Reading the interface of a minibinder against aspartate-semialdehyde dehydrogenase

The target is a Brevundimonas protein annotated as aspartate-semialdehyde dehydrogenase, possibly just one domain of it.

Target sequence: MKVHMLGLAGMLALTLAGCGNGGDAATDPAAAEAPVAATGPVLSGEGLVIGSDTIAFGSPAAAAVQAVTAAMGSEPVQTANADCPTGATEDFAWGDKLAILTRDGAFIGWHSSQAGPATASGVRTGDTRTKAETAPGFEMMESQFEQPMFGVDGVYGFLNADSQSIGVLYAGDTCIAS

The site spans several strands and adjoining loops, including target residues 143 to 147 and the end of the chain. A 66-residue minibinder meets it mainly with three strands and a tail.

Starting binder: MKNKGYKFLLIIYVETRDGKIKTIMKYYKAKDEEEAYRQFYRELFEDMIKKGEIERLVDVTILKKK

This is the structural model for those sequences.
Amino acid sequence: MKVHMLGLAGMLALTLAGCGNGGDAATDPAAAEAPVAATGPVLSGEGLVIGSDTIAFGSPAAAAVQAVTAAMGSEPVQTANADCPTGATEDFAWGDKLAILTRDGAFIGWHSSQAGPATASGVRTGDTRTKAETAPGFEMMESQFEQPMFGVDGVYGFLNADSQSIGVLYAGDTCIAS
Amino acid sequence: MKNKGYKFLLIIYVETRDGKIKTIMKYYKAKDEEEAYRQFYRELFEDMIKKGEIERLVDVTILKKK
């Protein structure tokens, strides 16, 4: 929480001053956030990994969407994409953190444009280039776009215009790879 | 050949009126990035603001194909 918001609630916090005033160190409730299970999807060049299961490209779309929905903990927004050069897709997005693409009833690709799921070594969109460079399999690649392209952990990505941070990660059959 | 248009891939995130994030991925053919963004914004205004379904543009990533 923001410090000045705590300042506003300071008068209310004084009403609670009777308890736990070691209170300049009232850290307990916030510290209980640790149970973030590593249950979210792991970004992979062959699909997405959820727990011990690989949801591979080519899998039935409905099953992939269901599995990813469970792992993300929220429902996606479905959008038809008729403008993909490689053919129309049905896209399922969890905010701007992860989208998966389907075509003809099959899971075919994914992309991530904001920090959310990570690769097996912990690389995620928004990370610094330096962090990506230390991850397994990092290599700069010839780009068909003006933005620099790289590979890392078996997935592909593009750096932002400043060439200092990851703008998007992706794998599989996507409109990006045309 | 210098006047040949380029393809721009836009990865677009918009917030709908009900607070959900919608993702759109679309190519635009334009002479430069400014024109591509202008084409996109014109479509956004026409389709989204006039229809009242889109509350705002959240983010866009633009990749220029060589």

All structures and binding effects here are computed estimates that still await experimental testing. Positions up to 66 refer to the binder and higher ones to the target. Each mutant is built on, and compared with, the current lead, initially the starting design.

1. V to A at position 58 accompanies K to R at 66. V58 has no stable contact, while K66 hydrogen-bonds to the S143 and Q144 backbone and lies against Q144, F145 and E146. Predicted direction of binding: essentially level, so the lead stays. R66 keeps those bonds, adds one to the F145 backbone and leaves E146. Either long, basic side chain seems to suit.

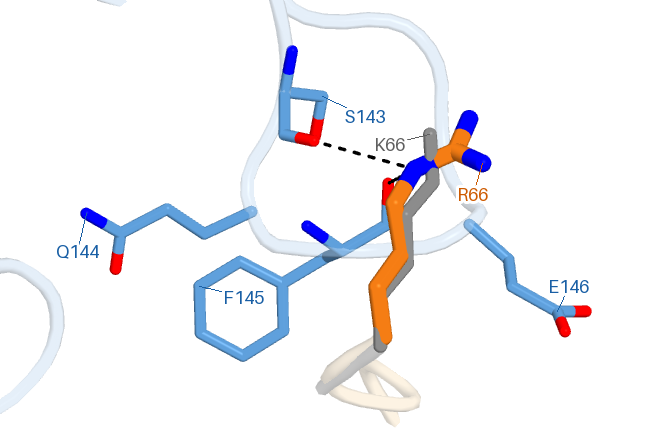
K to R at 66 beside target S143 to E146, with the old side chain gray, the new one orange and the target blue. In every panel, a dashed line is a polar contact in that particular model; only those that persist from model to model count as bonds in the text.

2. I to F at 62 comes with L to V at 63. I62 makes a backbone hydrogen bond with Q147, and L63 nestles against F145, Q147 and F158. Bearing these swaps, the binder is predicted to bind far less strongly. Its placement is uncertain, but valine may be too short for that largely aromatic patch.

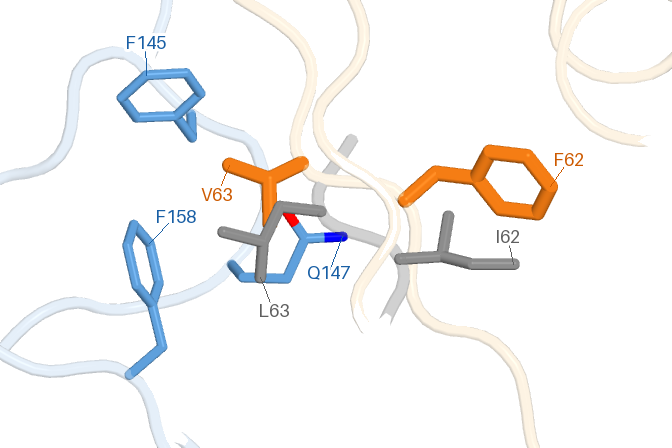
The swaps at 62 and 63 near target F145, Q147 and F158.

3. I21 rests on G95, and L63 on the aromatic patch. Swap in M at 21 and W at 63, and the binder ends up weaker in prediction. No reliable pose emerges. Tryptophan may overfill a space that fits leucine.

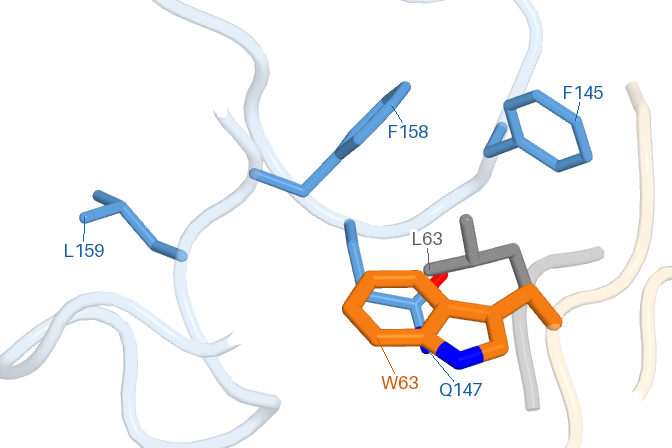
L to W at 63 near target F145, Q147 and F158.

4. The swaps are I to P at 11, Y to R at 27 and K to F at 66. I11 grazes H111, S113, V168 and I176, Y27 leans on P85 and hydrogen-bonds to the C175 backbone and S178, and K66 holds the Q144 loop. Predicted affinity: much worsened. The pose is unresolved, though proline, lacking a backbone NH, could disrupt the first strand.

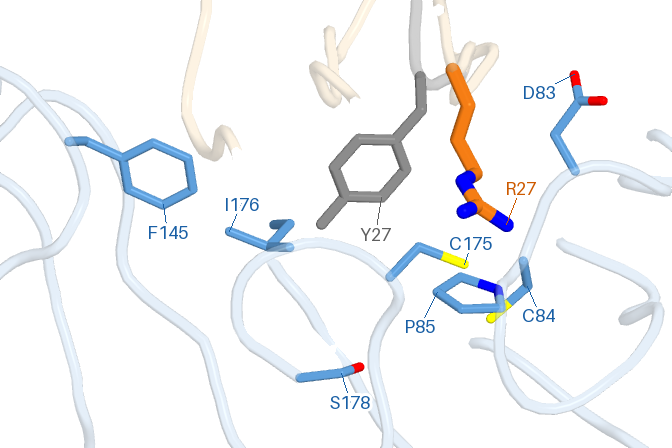
Y to R at 27 near target P85, C175 and S178.

5. L to F at 9 joins K to L at 64. L9 touches F145 and I176, while K64 pairs backbones with E146, salt-bridges to it and makes a backbone bond with Q147. Status: predicted affinity diminished versus the current lead. The geometry is doubtful, but leucine cannot form a salt bridge, a plausible cost.

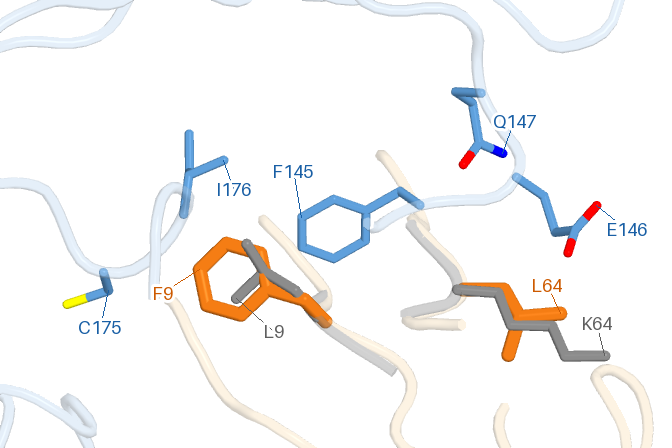
The swaps at 9 and 64 near target F145, E146 and I176.

6. This mutant has L to V at 9, L to S at 63 and K to R at 65. All three old residues touch F145, and K65 also bonds to the S178 backbone. Predicted direction: steeply downward, with no trustworthy pose. Shrinking both leucines probably removes nonpolar cover from F145.

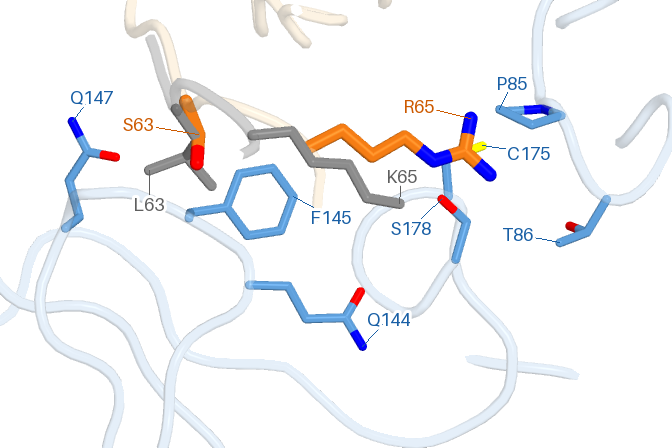
The swaps at 63 and 65, overlaid on the earlier design's pose, near target F145, Q147 and S178.

7. Here I becomes L at 11, Y becomes E at 13 and K becomes R at 66. I11 is marginal, Y13 contacts D96 and hydrogen-bonds to S113, and K66 lies along Q144. So altered, the binder is expected to bind less strongly, in an uncertain orientation. R66 was tolerated earlier, so repulsion between E13 and D96 is a likelier suspect.

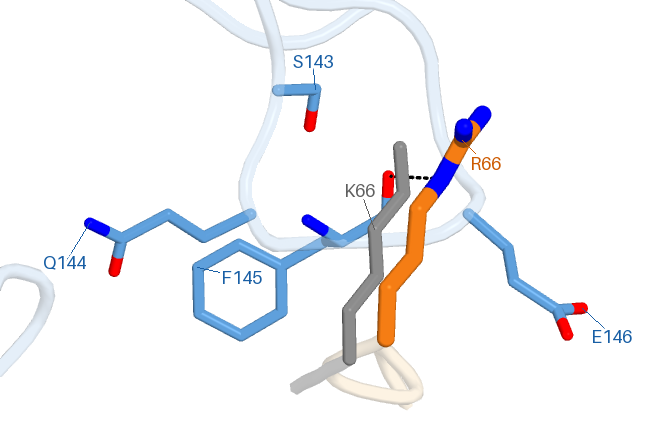
K to R at 66 beside target S143 to E146.

8. Y27 and K65 bond to the target's chain end, and K66 to the Q144 loop. Swap in F at 27, R at 65 and S at 66, and the model gives a weaker binder. It finds no dependable pose. Serine may be too short to replace lysine's packing.

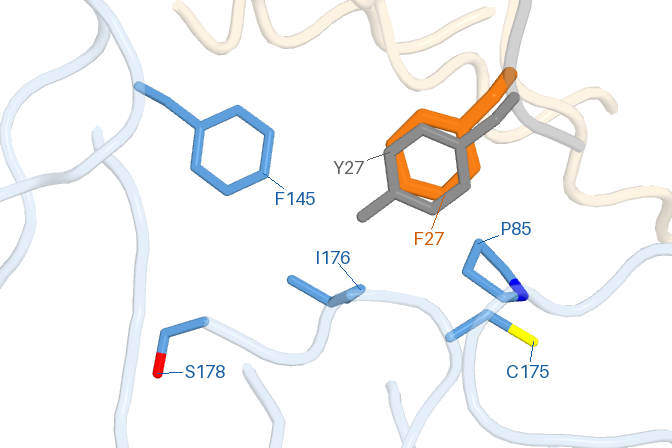
Y to F at 27 near target P85, C175 and S178.

9. Y to F at 27 returns with I to T at 62, altering residues that bond to C175 and S178, and to Q147, respectively. Predicted affinity: about maintained, leaving the lead unchanged. F27 keeps P85 but loses the hydrogen bonds, T62 only brushes Q147, and Y13 gains G95. The tyrosine hydroxyl appears dispensable.

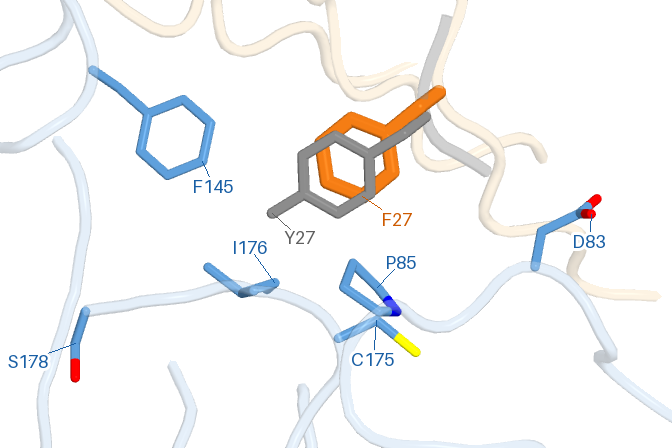
Y to F at 27 among target D83, P85, C175 and S178.

10. The swaps are I to H at 11, K to Y at 20 and K to R at 65. I11 skims the site, K20 rests on V77 and K65 on F145. Status: predicted affinity below the current lead. Without a credible pose, contacts cannot explain the drop.

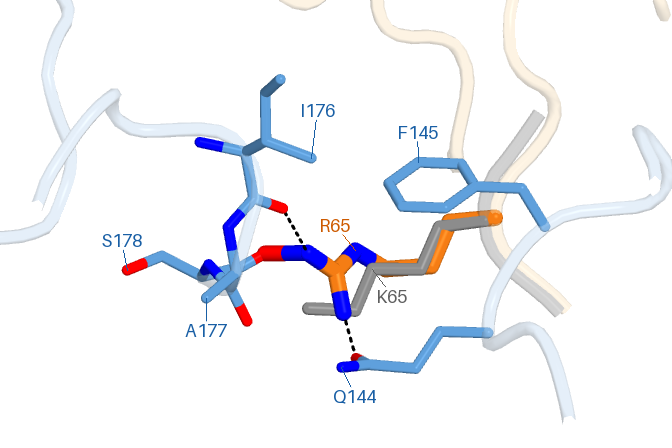
K to R at 65 near target F145 and S178.

11. Y to W at 27, K to Y at 64 and K to V at 65 alter the residues against P85, E146 and F145, respectively. Predicted direction: downward. Placement is again unclear, but as in mutant 5, the charge that pairs with E146 is gone.

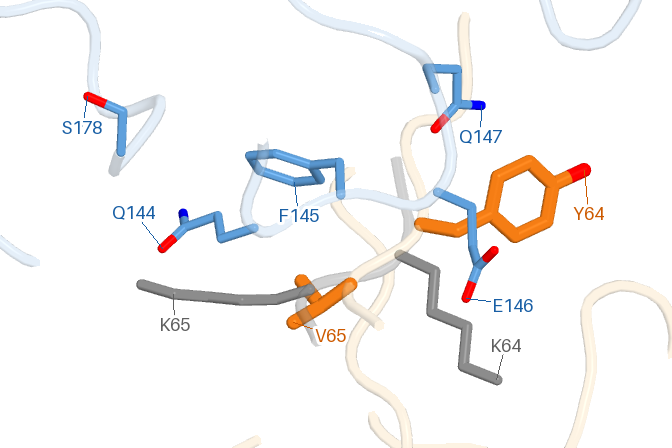
The swaps at 64 and 65 beside target F145, E146 and S178.

12. I to M at 21, Y to F at 27 and K to N at 65 change the partners of G95, P85 and F145, respectively. With these swaps, modelled binding is less strong and the pose unsettled. Since F27 was tolerated in mutant 9, suspicion falls on M21 or N65.

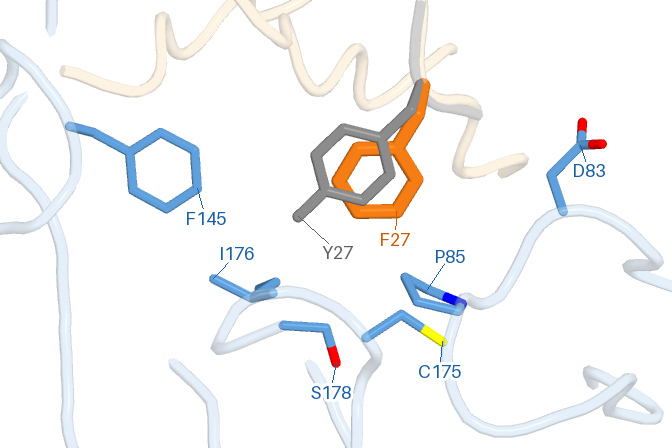
Y to F at 27 near target P85, F145 and C175.

13. Y27 sits between P85 and the target's chain end, while Y41, in the helix, has no lasting contact. Swap in W at 27 and E at 41, and the binder is predicted to be stronger, becoming the current lead. W27 trades the old hydrogen bonds for a backbone bond with D83 and contacts both P85 and F145. The larger ring may bridge them better, although E41, still off the interface, could contribute.

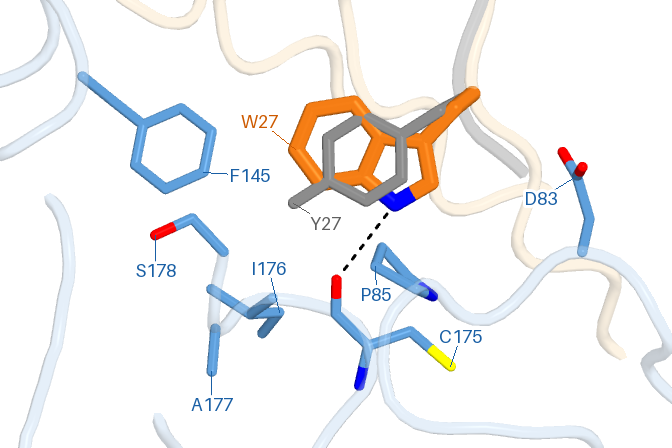
Y to W at 27 near target D83, P85 and F145.

14. Y to R at 13 accompanies I to L at 21. Y13 now touches G95, D96 and S113, and I21 touches G95. Predicted affinity: roughly maintained, so neither is kept. R13 retains only D96, and L21 stays on G95. Elsewhere K22 leaves V77, while L9 gains F145, T23 bonds to D96 and K66 salt-bridges to E142. Gains and losses may cancel.

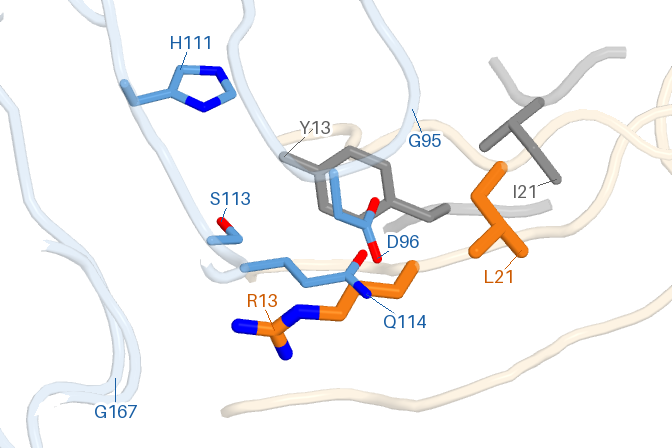
The swaps at 13 and 21 near target G95, D96 and S113.

15. The swaps are T to Q at 23, M to K at 25 and D to S at 59. T23 contacts A93, M25 lies on H111, C175 and I176, and D59 has no steady partner. Status: predicted affinity improved, and all three carry forward. Q23 makes a backbone bond with T79, K25 salt-bridges to D91, and both hydrogen-bond to H111. S59 grazes D96, while Y13 loses its S113 bond. Polar pairing and less negative charge probably suit this acidic region, though no swap is isolated.

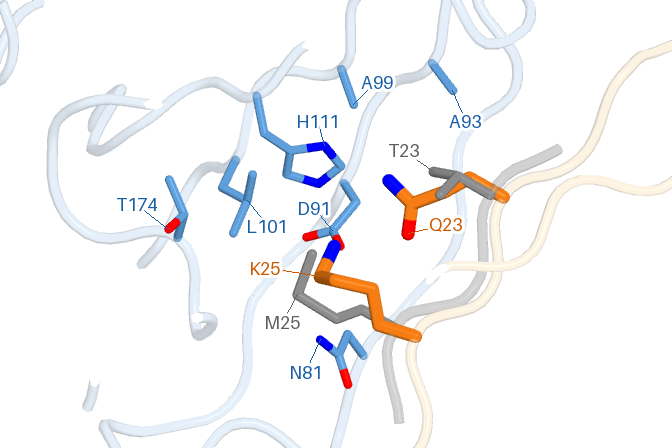
The swaps at 23 and 25 near target D91, A93 and H111.

16. L to W at 9, Q to T at 23 and K to E at 26 replace a residue on I176, one bonded to T79 and H111, and one skimming D83. Predicted direction: sharply downward. W9 reaches F145, C175 and I176, T23 trades its bonds for A93, and E26 stays near D83. Y13 gains a bond to H111 and S59 one to D96. Crowding at 9, the lost bonds or repulsion from D83 could each matter.

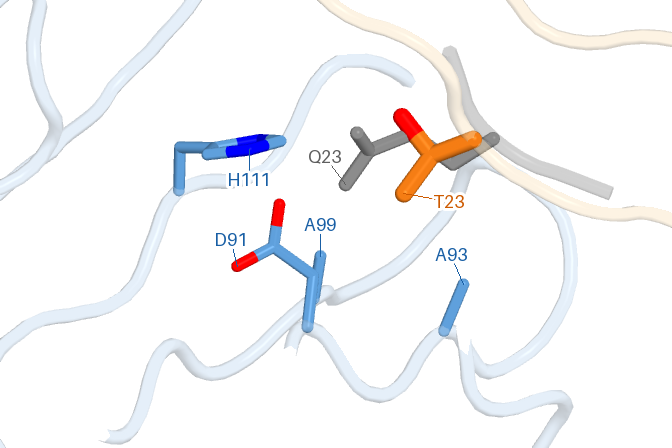
Q to T at 23 near target A93 and H111.

17. K to R at 22, A to L at 36 and K to R at 65 come together. K22 lies on V77, K65 on F145, and A36 is off the interface. Bearing these swaps, the binder is predicted to bind more strongly and takes the lead. Each position keeps its former role, S59 bonds to D96, and the Y13 contact with S113 and the I62 bond to Q147 disappear. These contacts do not explain the gain. R65 also featured in weaker mutants, a caution against judging a swap by its company.

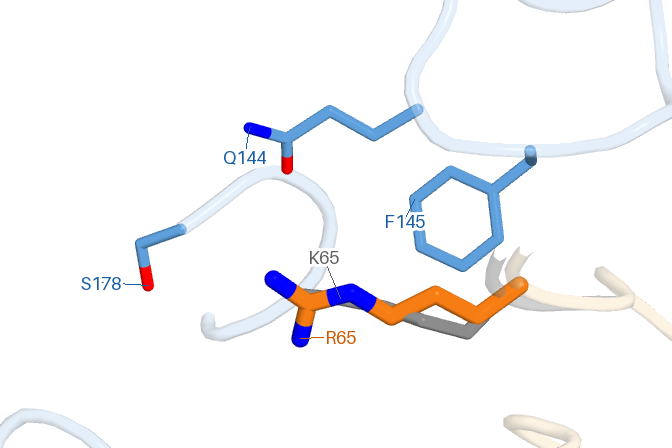
K to R at 65 near target Q144, F145 and S178, with the old binder overlaid on the new pose.

Mutant 17 is the best overall, predicted to bind far better than the start, with a confidently modelled interface. Its new residues are R22, Q23, K25, W27, L36, E41, S59 and R65.

Final binder: MKNKGYKFLLIIYVETRDGKIRQIKKWYKAKDEEELYRQFERELFEDMIKKGEIERLVSVTILKRK

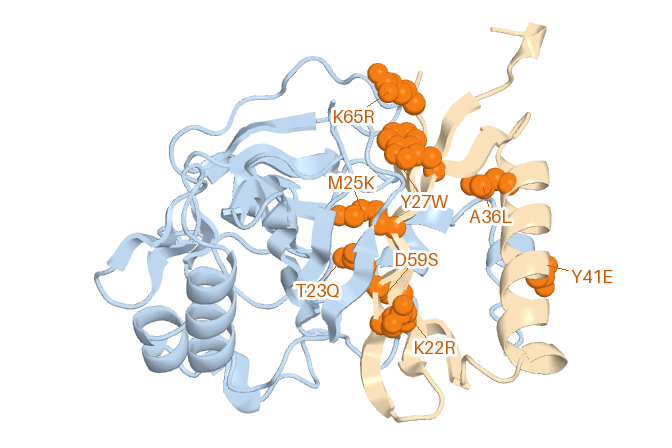
The final complex, with the target pale blue, the binder pale orange and the changed side chains as orange spheres.

For this target, the predictions favor nonpolar cover around F145, F158 and I176, from leucines at 9 and 63 and a large aromatic ring at 27. They favor an extended binder end that pairs with the backbone of Q144 and E146, with lysine at 64 for the salt bridge and long, basic side chains at 65 and 66. Toward T79, D91, H111 and D96, they favor polar partners: glutamine at 23, lysine at 25 and serine at 59. They argue against resizing either leucine, removing the charge at 64, putting proline in a strand, or placing acids near D83 and D96. Because the swaps always come in groups, each preference remains an inference.